The target is the phosphocarrier protein HPr from Mycoplasmatota, a small protein that relays phosphate during bacterial sugar uptake.

Target sequence: MIREEFVITYPHGLHARPATMLVGKAAQFDSVIELEFNKRTVNLKSIMGVLSLGVPENSPFIVKIEGIDEQSAMAAIRVVVTEINQLPTFYSAH

The starting design is a 94-residue minibinder: DDDDEEEALKVIKAIITFVFLFVLKVEEEGNIDAIKAMIKFLKKKAKRSKNKRERRIIKKMIKIMRFFARDMKEKKDVDPVYDELEELLKEVKQ

Here is the predicted structure of the unmutated complex.
């Protein structure tokens, strides 16, 4: 088992689009992948689970991975978190 | 009776979850034509549904898919598509 701490800096944190990006990436791996925030743990392969946590922007959360492809899975999670945090932000929408 | 309503809600939630991942895949691959196939699929589901709530939710998903197709063709930010899907999921969780 490996674990690593992450922060989402994209506005509103792990809401719809960032959550979908993380879940979609995590689903590609065989390992058990969990997201922990505020003493709650959910399956990172479940969009409903991730959205239920409501991880705010700039709030640390932990990804825990255990399985035969855990190293590759964590590397992929690092990449997708970086991609999320580099998404363009737009000021025109309510 | 009550089990039938619970099963309908589970089916609706599964369809919404599938549409989340579909939107991400189309955005990543740029396969706009797949959106037309999804709309046809959702129309068939709505036509066959005997549940008024399910039909209303599927019709909202069809509307969201039409905006998604337009935004993709015009190379606009599709972040609002994900937000609309999240709002729809919250409506069903009640």
């Amino acid at each position: 088992m490996i674990r690593e701490e992450f922060v989402i800096t994209y506005p509103h944190g792990l809401h719809a689009r960032p959550a979908t990006m993380l879940v979609g990436k995590a689903a590609q791996f065989d390992s058990v992948i969990e997201l922990e925030f505020n003493k709650r743990t959910v399956n990172l392969k479940s969009i409903m689970g991730v959205l239920s946590l409501g991880v705010p922007e700039n709030s640390p959360f932990i990804v825990k991975i255990e399985g035969i492809d855990e190293q590759s899975a964590m590397a992929a999670i690092r990449v997708v978190v970086t991609e999320i945090n580099q998404l363009p932000t737009f000021y025109s929408a309510h | 009776d009550d089990d039938d309503e619970e099963e309908a809600l589970k089916v609706i939630k599964a369809i919404i979850t599938f549409v989340f991942l579909f939107v991400l895949k189309v955005e990543e691959e740029g396969n706009i034509d797949a959106i037309k196939a999804m709309i046809k699929f959702l129309k068939k589901k709505a036509k066959r549904s005997k549940n008024k709530r399910e039909r209303r939710i599927i019709k909202k998903m069809i509307k969201i898919m039409r905006f998604f197709a337009r935004d993709m063709k015009e190379k606009k930010d599709v972040d609002p598509v994900y937000d609309e899907l999240e709002e729809l999921l919250k409506e069903v969780k009640q």

The site on the target includes helical residues A16, R17, T20, M21, V23, G24, I47, M48, L51 and S52, with loop residues such as H15, F90 and Y91. It offers mostly nonpolar surface beside the positive charge of R17, and the binder meets it chiefly with helices 1 and 4. Every structure and outcome here is computed, and none has been measured. Substitutions are always in the binder, and each mutant is made from, and compared with, the running best.

What does L21F/K93L do to the starting design?

Result: The mutant is predicted to bind better and becomes the running best. In helix 1, binder L21 only grazes target T20, V23 and G24, whereas phenylalanine rests firmly against them. In helix 4, binder K93 has no steady partner, and leucine just reaches target M48. A broad ring plausibly suits the shallow surface left by a glycine, but either substitution could contribute.

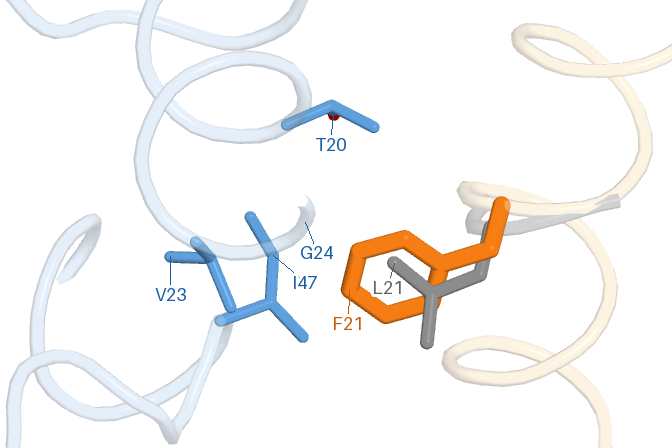
L21F beside target T20, V23, G24 and I47, with the old side chain gray, the new one orange and target residues blue. Throughout, dashed lines are the polar contacts of just the one model drawn; the text counts only contacts that most of the models share.

How does L89N, in helix 4, fare?

Result: It ranks lower. Asparagine lies against target M48 as leucine does, and the mutant even adds a contact from binder F20 to target L51 and a hydrogen bond from binder E86 to target H15. The likely cost is that a polar amide gives up water to sit beside a greasy methionine.

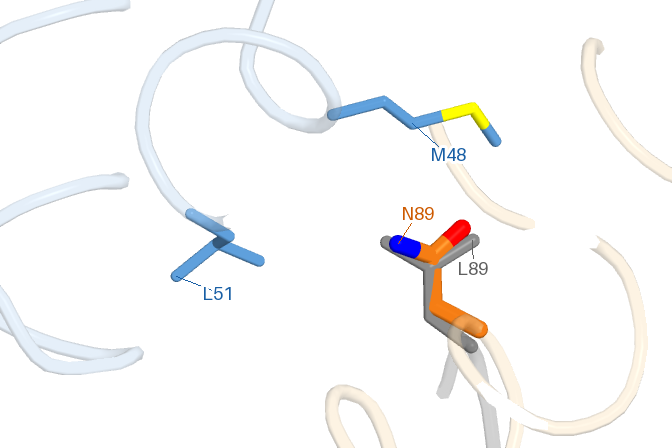
L89N with target M48 and L51.

What happens when E86Q removes a charge from helix 4?

Result: The predicted binding is essentially unchanged, and the running best stays. Glutamine keeps glutamate's hydrogen bond to the backbone of target A16 and its contact with target A16 and L51. It adds a hydrogen bond to target H15, with no evident benefit.

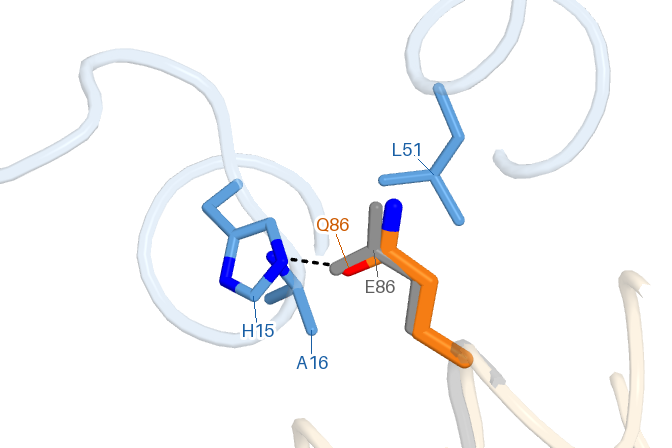
E86Q with target H15, A16 and L51.

What about E86R/L89I, both in helix 4?

Result: This mutant is far less likely to bind, by the model. It cannot be placed reliably on the target, so its contacts are unknown. Arginine may fit badly where binder E86 accepts a hydrogen bond from the backbone of target A16, since its side chain is a donor. Isoleucine also changes the shape presented to target M48, and the effects cannot be separated.

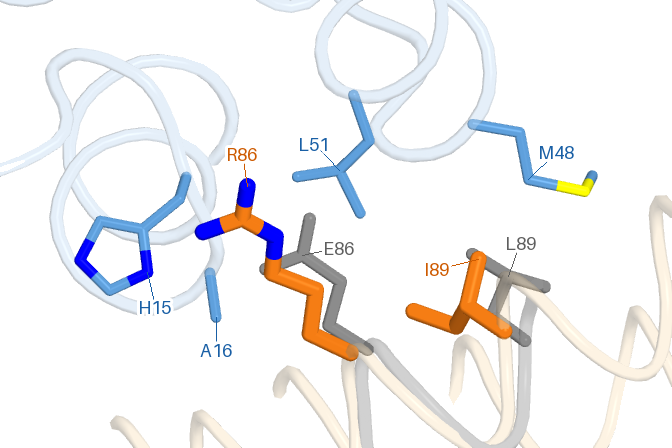
E86R/L89I laid onto the earlier design's pose, with target H15, A16, M48 and L51.

How does F20L/Y82W compare, with a smaller side chain in helix 1 and a larger one in helix 4?

Result: It is predicted to bind far better and is carried forward. Tryptophan covers target A16, R17 and T20, as tyrosine does, but with a wider ring. Binder L20 keeps phenylalanine's light contacts with target A16, T20 and L51 and also brushes target I47.

Binder I16, F21 and L89 gain contacts with target M48, I47 and L51, respectively. Binder D77 loses its salt bridge to target R17, binder D83 its hydrogen bond to target H15, and binder E86 its contact with target L51. The pair seems to trade polar links for a closer nonpolar fit.

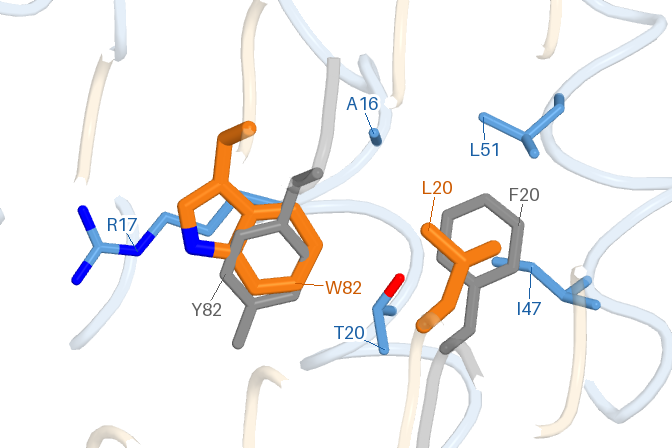
F20L/Y82W with target A16, R17, T20, I47 and L51.

What follows from putting polar side chains into helix 1 with F21Q/L24H?

Result: The mutant ranks far lower. Binder F21 spans target T20, V23, G24 and I47, while glutamine only skims T20. Histidine retains the contacts of binder L24 with target T20 and M21. Losing the ring's coverage is a plausible cause, though histidine's polarity may also hurt.

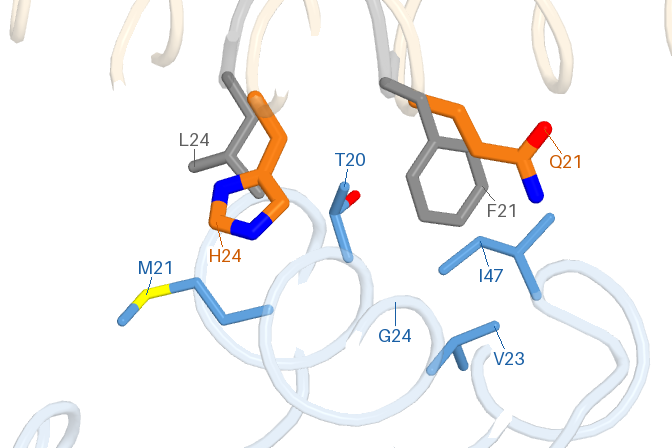
F21Q/L24H with target T20, M21, V23, G24 and I47.

What if F21L/W82Y restores two starting residues?

Result: Predicted binding is far worse. Leucine makes only faint contact with target T20 and G24, while tyrosine keeps tryptophan's partners. Binder D77 and D83 recover their polar links, and binder D79 hydrogen-bonds to target Y10. However, binder I16, E86 and L89 lose contact with target M48, H15 and L51, respectively. The extra polar bonds apparently cannot replace the fit obtained with both rings.

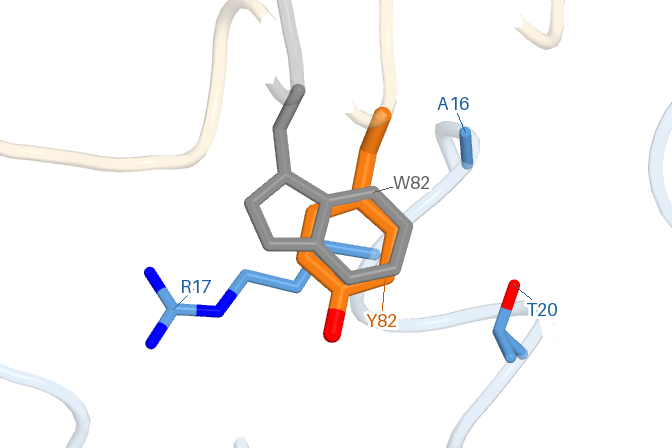
W82Y with target A16, R17 and T20.

How does F21I/E86A do?

Result: The pair is predicted to be severely damaging. Isoleucine is nonpolar, yet of the ring's partners it reaches only target T20, and weakly. Alanine loses the hydrogen bond from binder E86 to the backbone of target A16 and scarcely meets target H15 and A16. Either loss could matter.

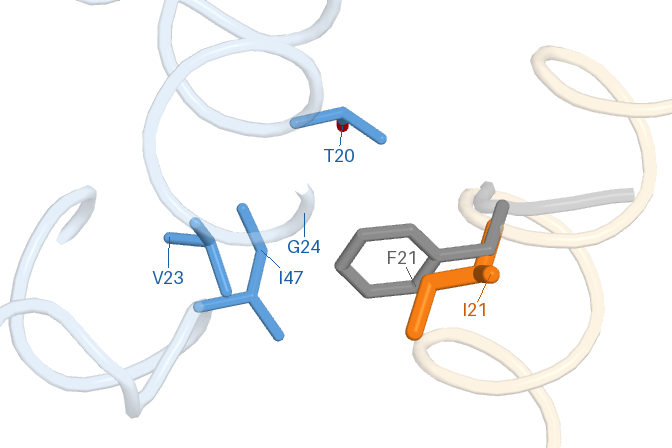
F21I with target T20, V23, G24 and I47.

What does E86Q do now that the binder carries L20 and W82?

Result: It is predicted to be advantageous and joins the running best. Glutamine keeps the hydrogen bond to the backbone of target A16 and the contact with target H15, while lying less closely against A16. These contacts do not explain the gain, although a neutral amide may be easier to bury in the adjusted interface. A substitution's effect can depend on its neighbours.

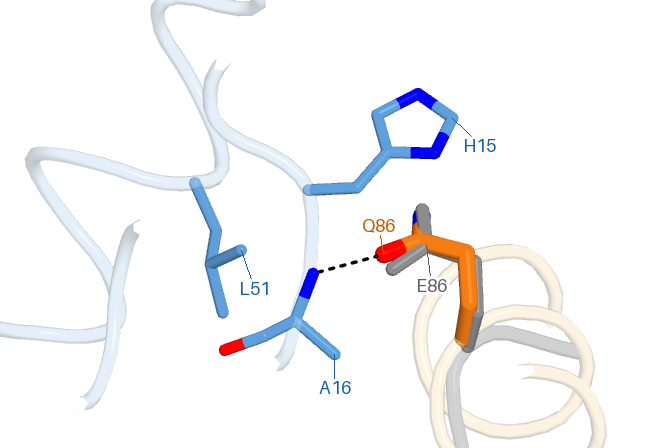
E86Q with target H15, A16 and L51.

How does K13E/K90M affect the design?

Result: It is predicted to bind worse. In helix 1, glutamate touches target M48 as lysine does, but binder F21 loses contact with target I47. In helix 4, binder position 90 has no steady partner with either side chain. The charge reversal at the interface is the more natural suspect, though it is not tested alone.

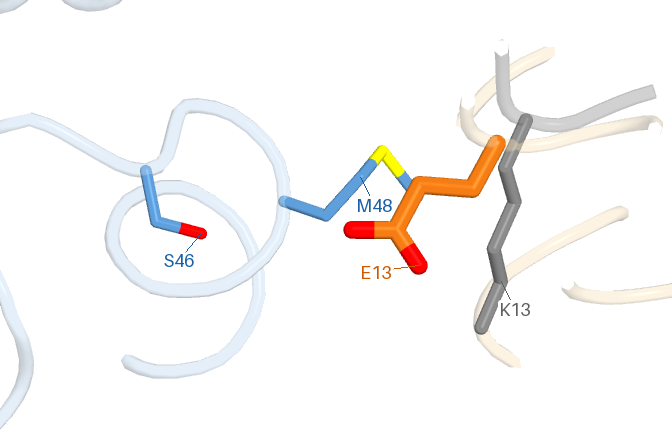
K13E with target S46 and M48.

What comes of trimming a side chain in each of these helices with T17S/L89A?

Result: The mutant ranks about level, so the running best stays. Binder T17 rests against target I47, whereas serine lightly touches target I47 and M48. Binder L89 contacts target A16, M48 and L51, whereas alanine only brushes the last two. Binder L93 gains contact with target S52, which may compensate.

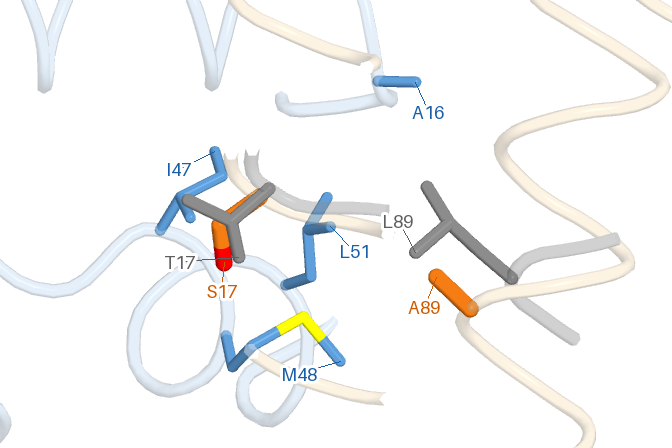
T17S/L89A with target A16, I47, M48 and L51.

What does T17S do alone?

Result: It is predicted to be tolerated, without a gain, and is not kept. Serine again gives only light contact with target I47 and M48. Threonine's extra methyl group seems to contribute little.

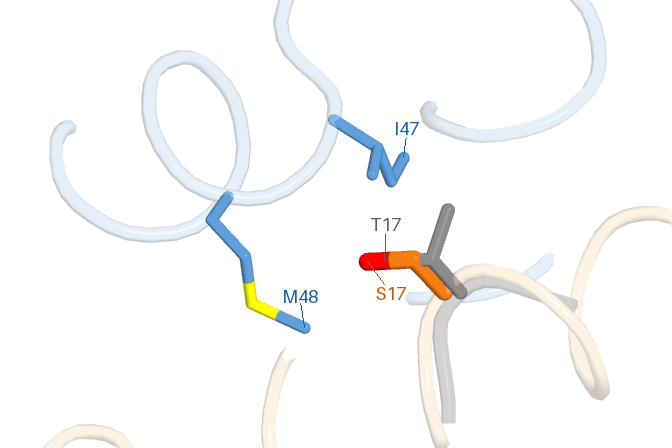
T17S with target I47 and M48.

And L89A alone?

Result: The ranking holds about steady, and leucine stays. Alanine loosens the contact with target A16, M48 and L51, while binder L20 settles against target I47 and binder L93 against target S52. Set beside L89N, this suggests that nonpolar character matters more than size here, although asparagine is tested in an earlier design.

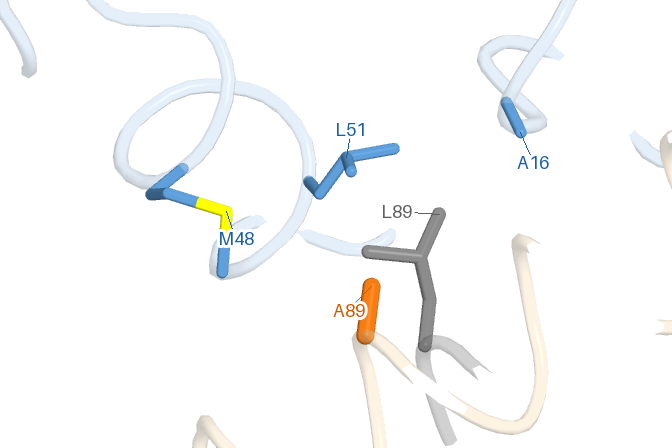
L89A with target A16, M48 and L51.

How does F21T/E27N, in helix 1, turn out?

Result: By the model, it is much less likely to bind. Threonine keeps only a glancing contact with target T20. Asparagine, shorter than glutamate and uncharged, reduces the salt bridge between binder E27 and target R17 to a light touch. Nonpolar coverage and charge pairing are lost together, so their shares are unknown.

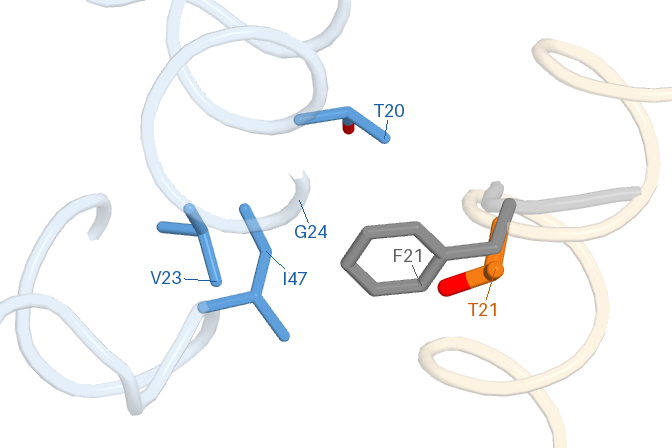
F21T with target T20, V23, G24 and I47.

What is the effect of exchanging two charged residues for nonpolar ones with K13W/D77V?

Result: The mutant ranks lower. Tryptophan adds target L51 to lysine's contact with target M48, but binder F21 loses target I47 and binder L89 loses target M48. In the loop, binder D77 lies against target F90, whereas valine only grazes target Y91. The bulky ring may displace its neighbours, though the loop change could also be responsible.

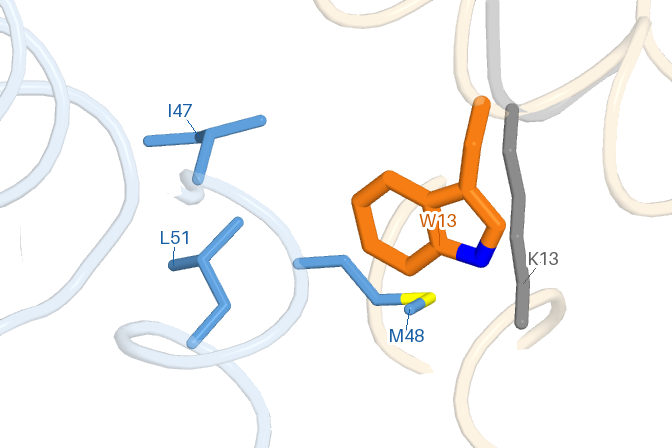
K13W with target I47, M48 and L51.

What happens with T17S/K90M?

Result: Predicted binding stays about the same, and neither substitution is kept. Serine again brushes target I47 and M48 in place of threonine's firmer contact with I47, and methionine finds no steady partner. Since T17S alone is neutral, K90M appears harmless, which points to K13E as the likely cost in K13E/K90M.

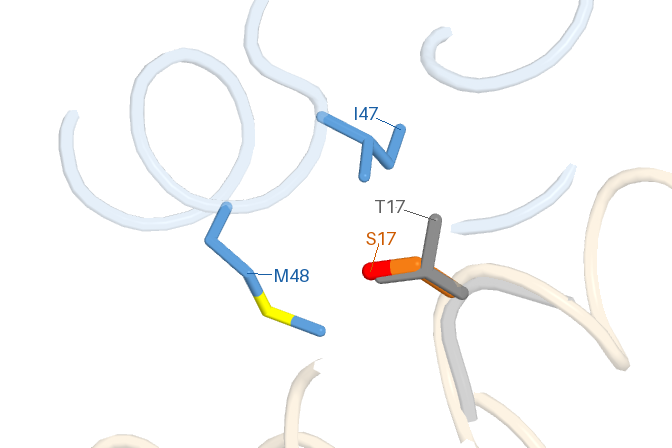
T17S with target I47 and M48.

How does A14R/L89A compare?

Result: It is predicted to be tolerated but no better, leaving the running best in place. Binder position 14, in helix 1, makes no lasting target contact as alanine or arginine. Binder A89 again touches target M48 and L51 lightly, while binder L93 gains target S52. The arginine appears to make little difference.

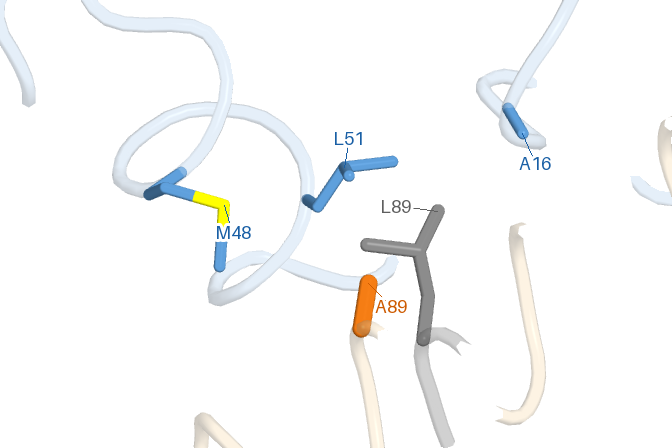
L89A with target A16, M48 and L51.

The best design overall carries F20L/L21F/Y82W/E86Q/K93L. It is predicted to bind far better than the start, with a confidently modelled interface.

Final sequence: DDDDEEEALKVIKAIITFVLFFVLKVEEEGNIDAIKAMIKFLKKKAKRSKNKRERRIIKKMIKIMRFFARDMKEKKDVDPVWDELQELLKEVLQ

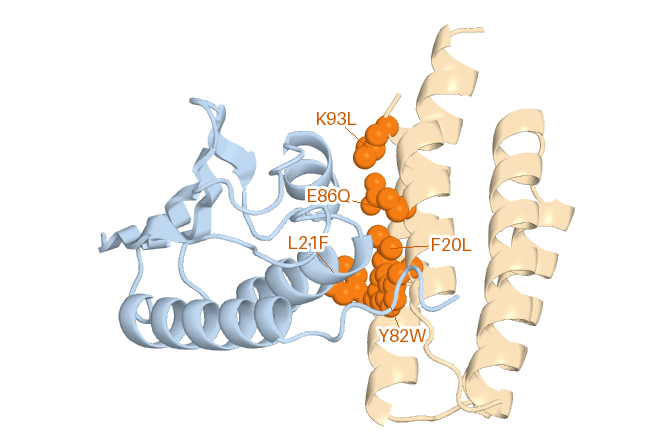
The final complex, with the target pale blue, the binder pale orange and side chains that differ from the start as orange spheres.

For this target, the predictions favor broad aromatic side chains at two binder positions: F21 across target T20, V23, G24 and I47, and W82, alongside L20, over target A16, R17 and T20. Every mutant that gives up F21 ranks far lower, though each also carries another substitution. With L20 and W82 present, binder position 86 does best with a neutral glutamine that hydrogen-bonds to the backbone of target A16.

Around these, the favored design pairs acidic binder E27 and D79 with target R17, sets binder L24 against target T20 and M21, and covers target M48 and L51 with nonpolar binder residues I16, L89 and L93. Binder position 17 accepts serine and position 89 accepts alanine, while positions 14 and 90 seem to matter little.

The predictions argue against a polar amide at binder position 89, smaller side chains at 21 and probably a negative charge at 13. They also disfavor E86R/L89I and K13W/D77V as pairs. Throughout, close nonpolar fit appears to count for more than additional polar bonds.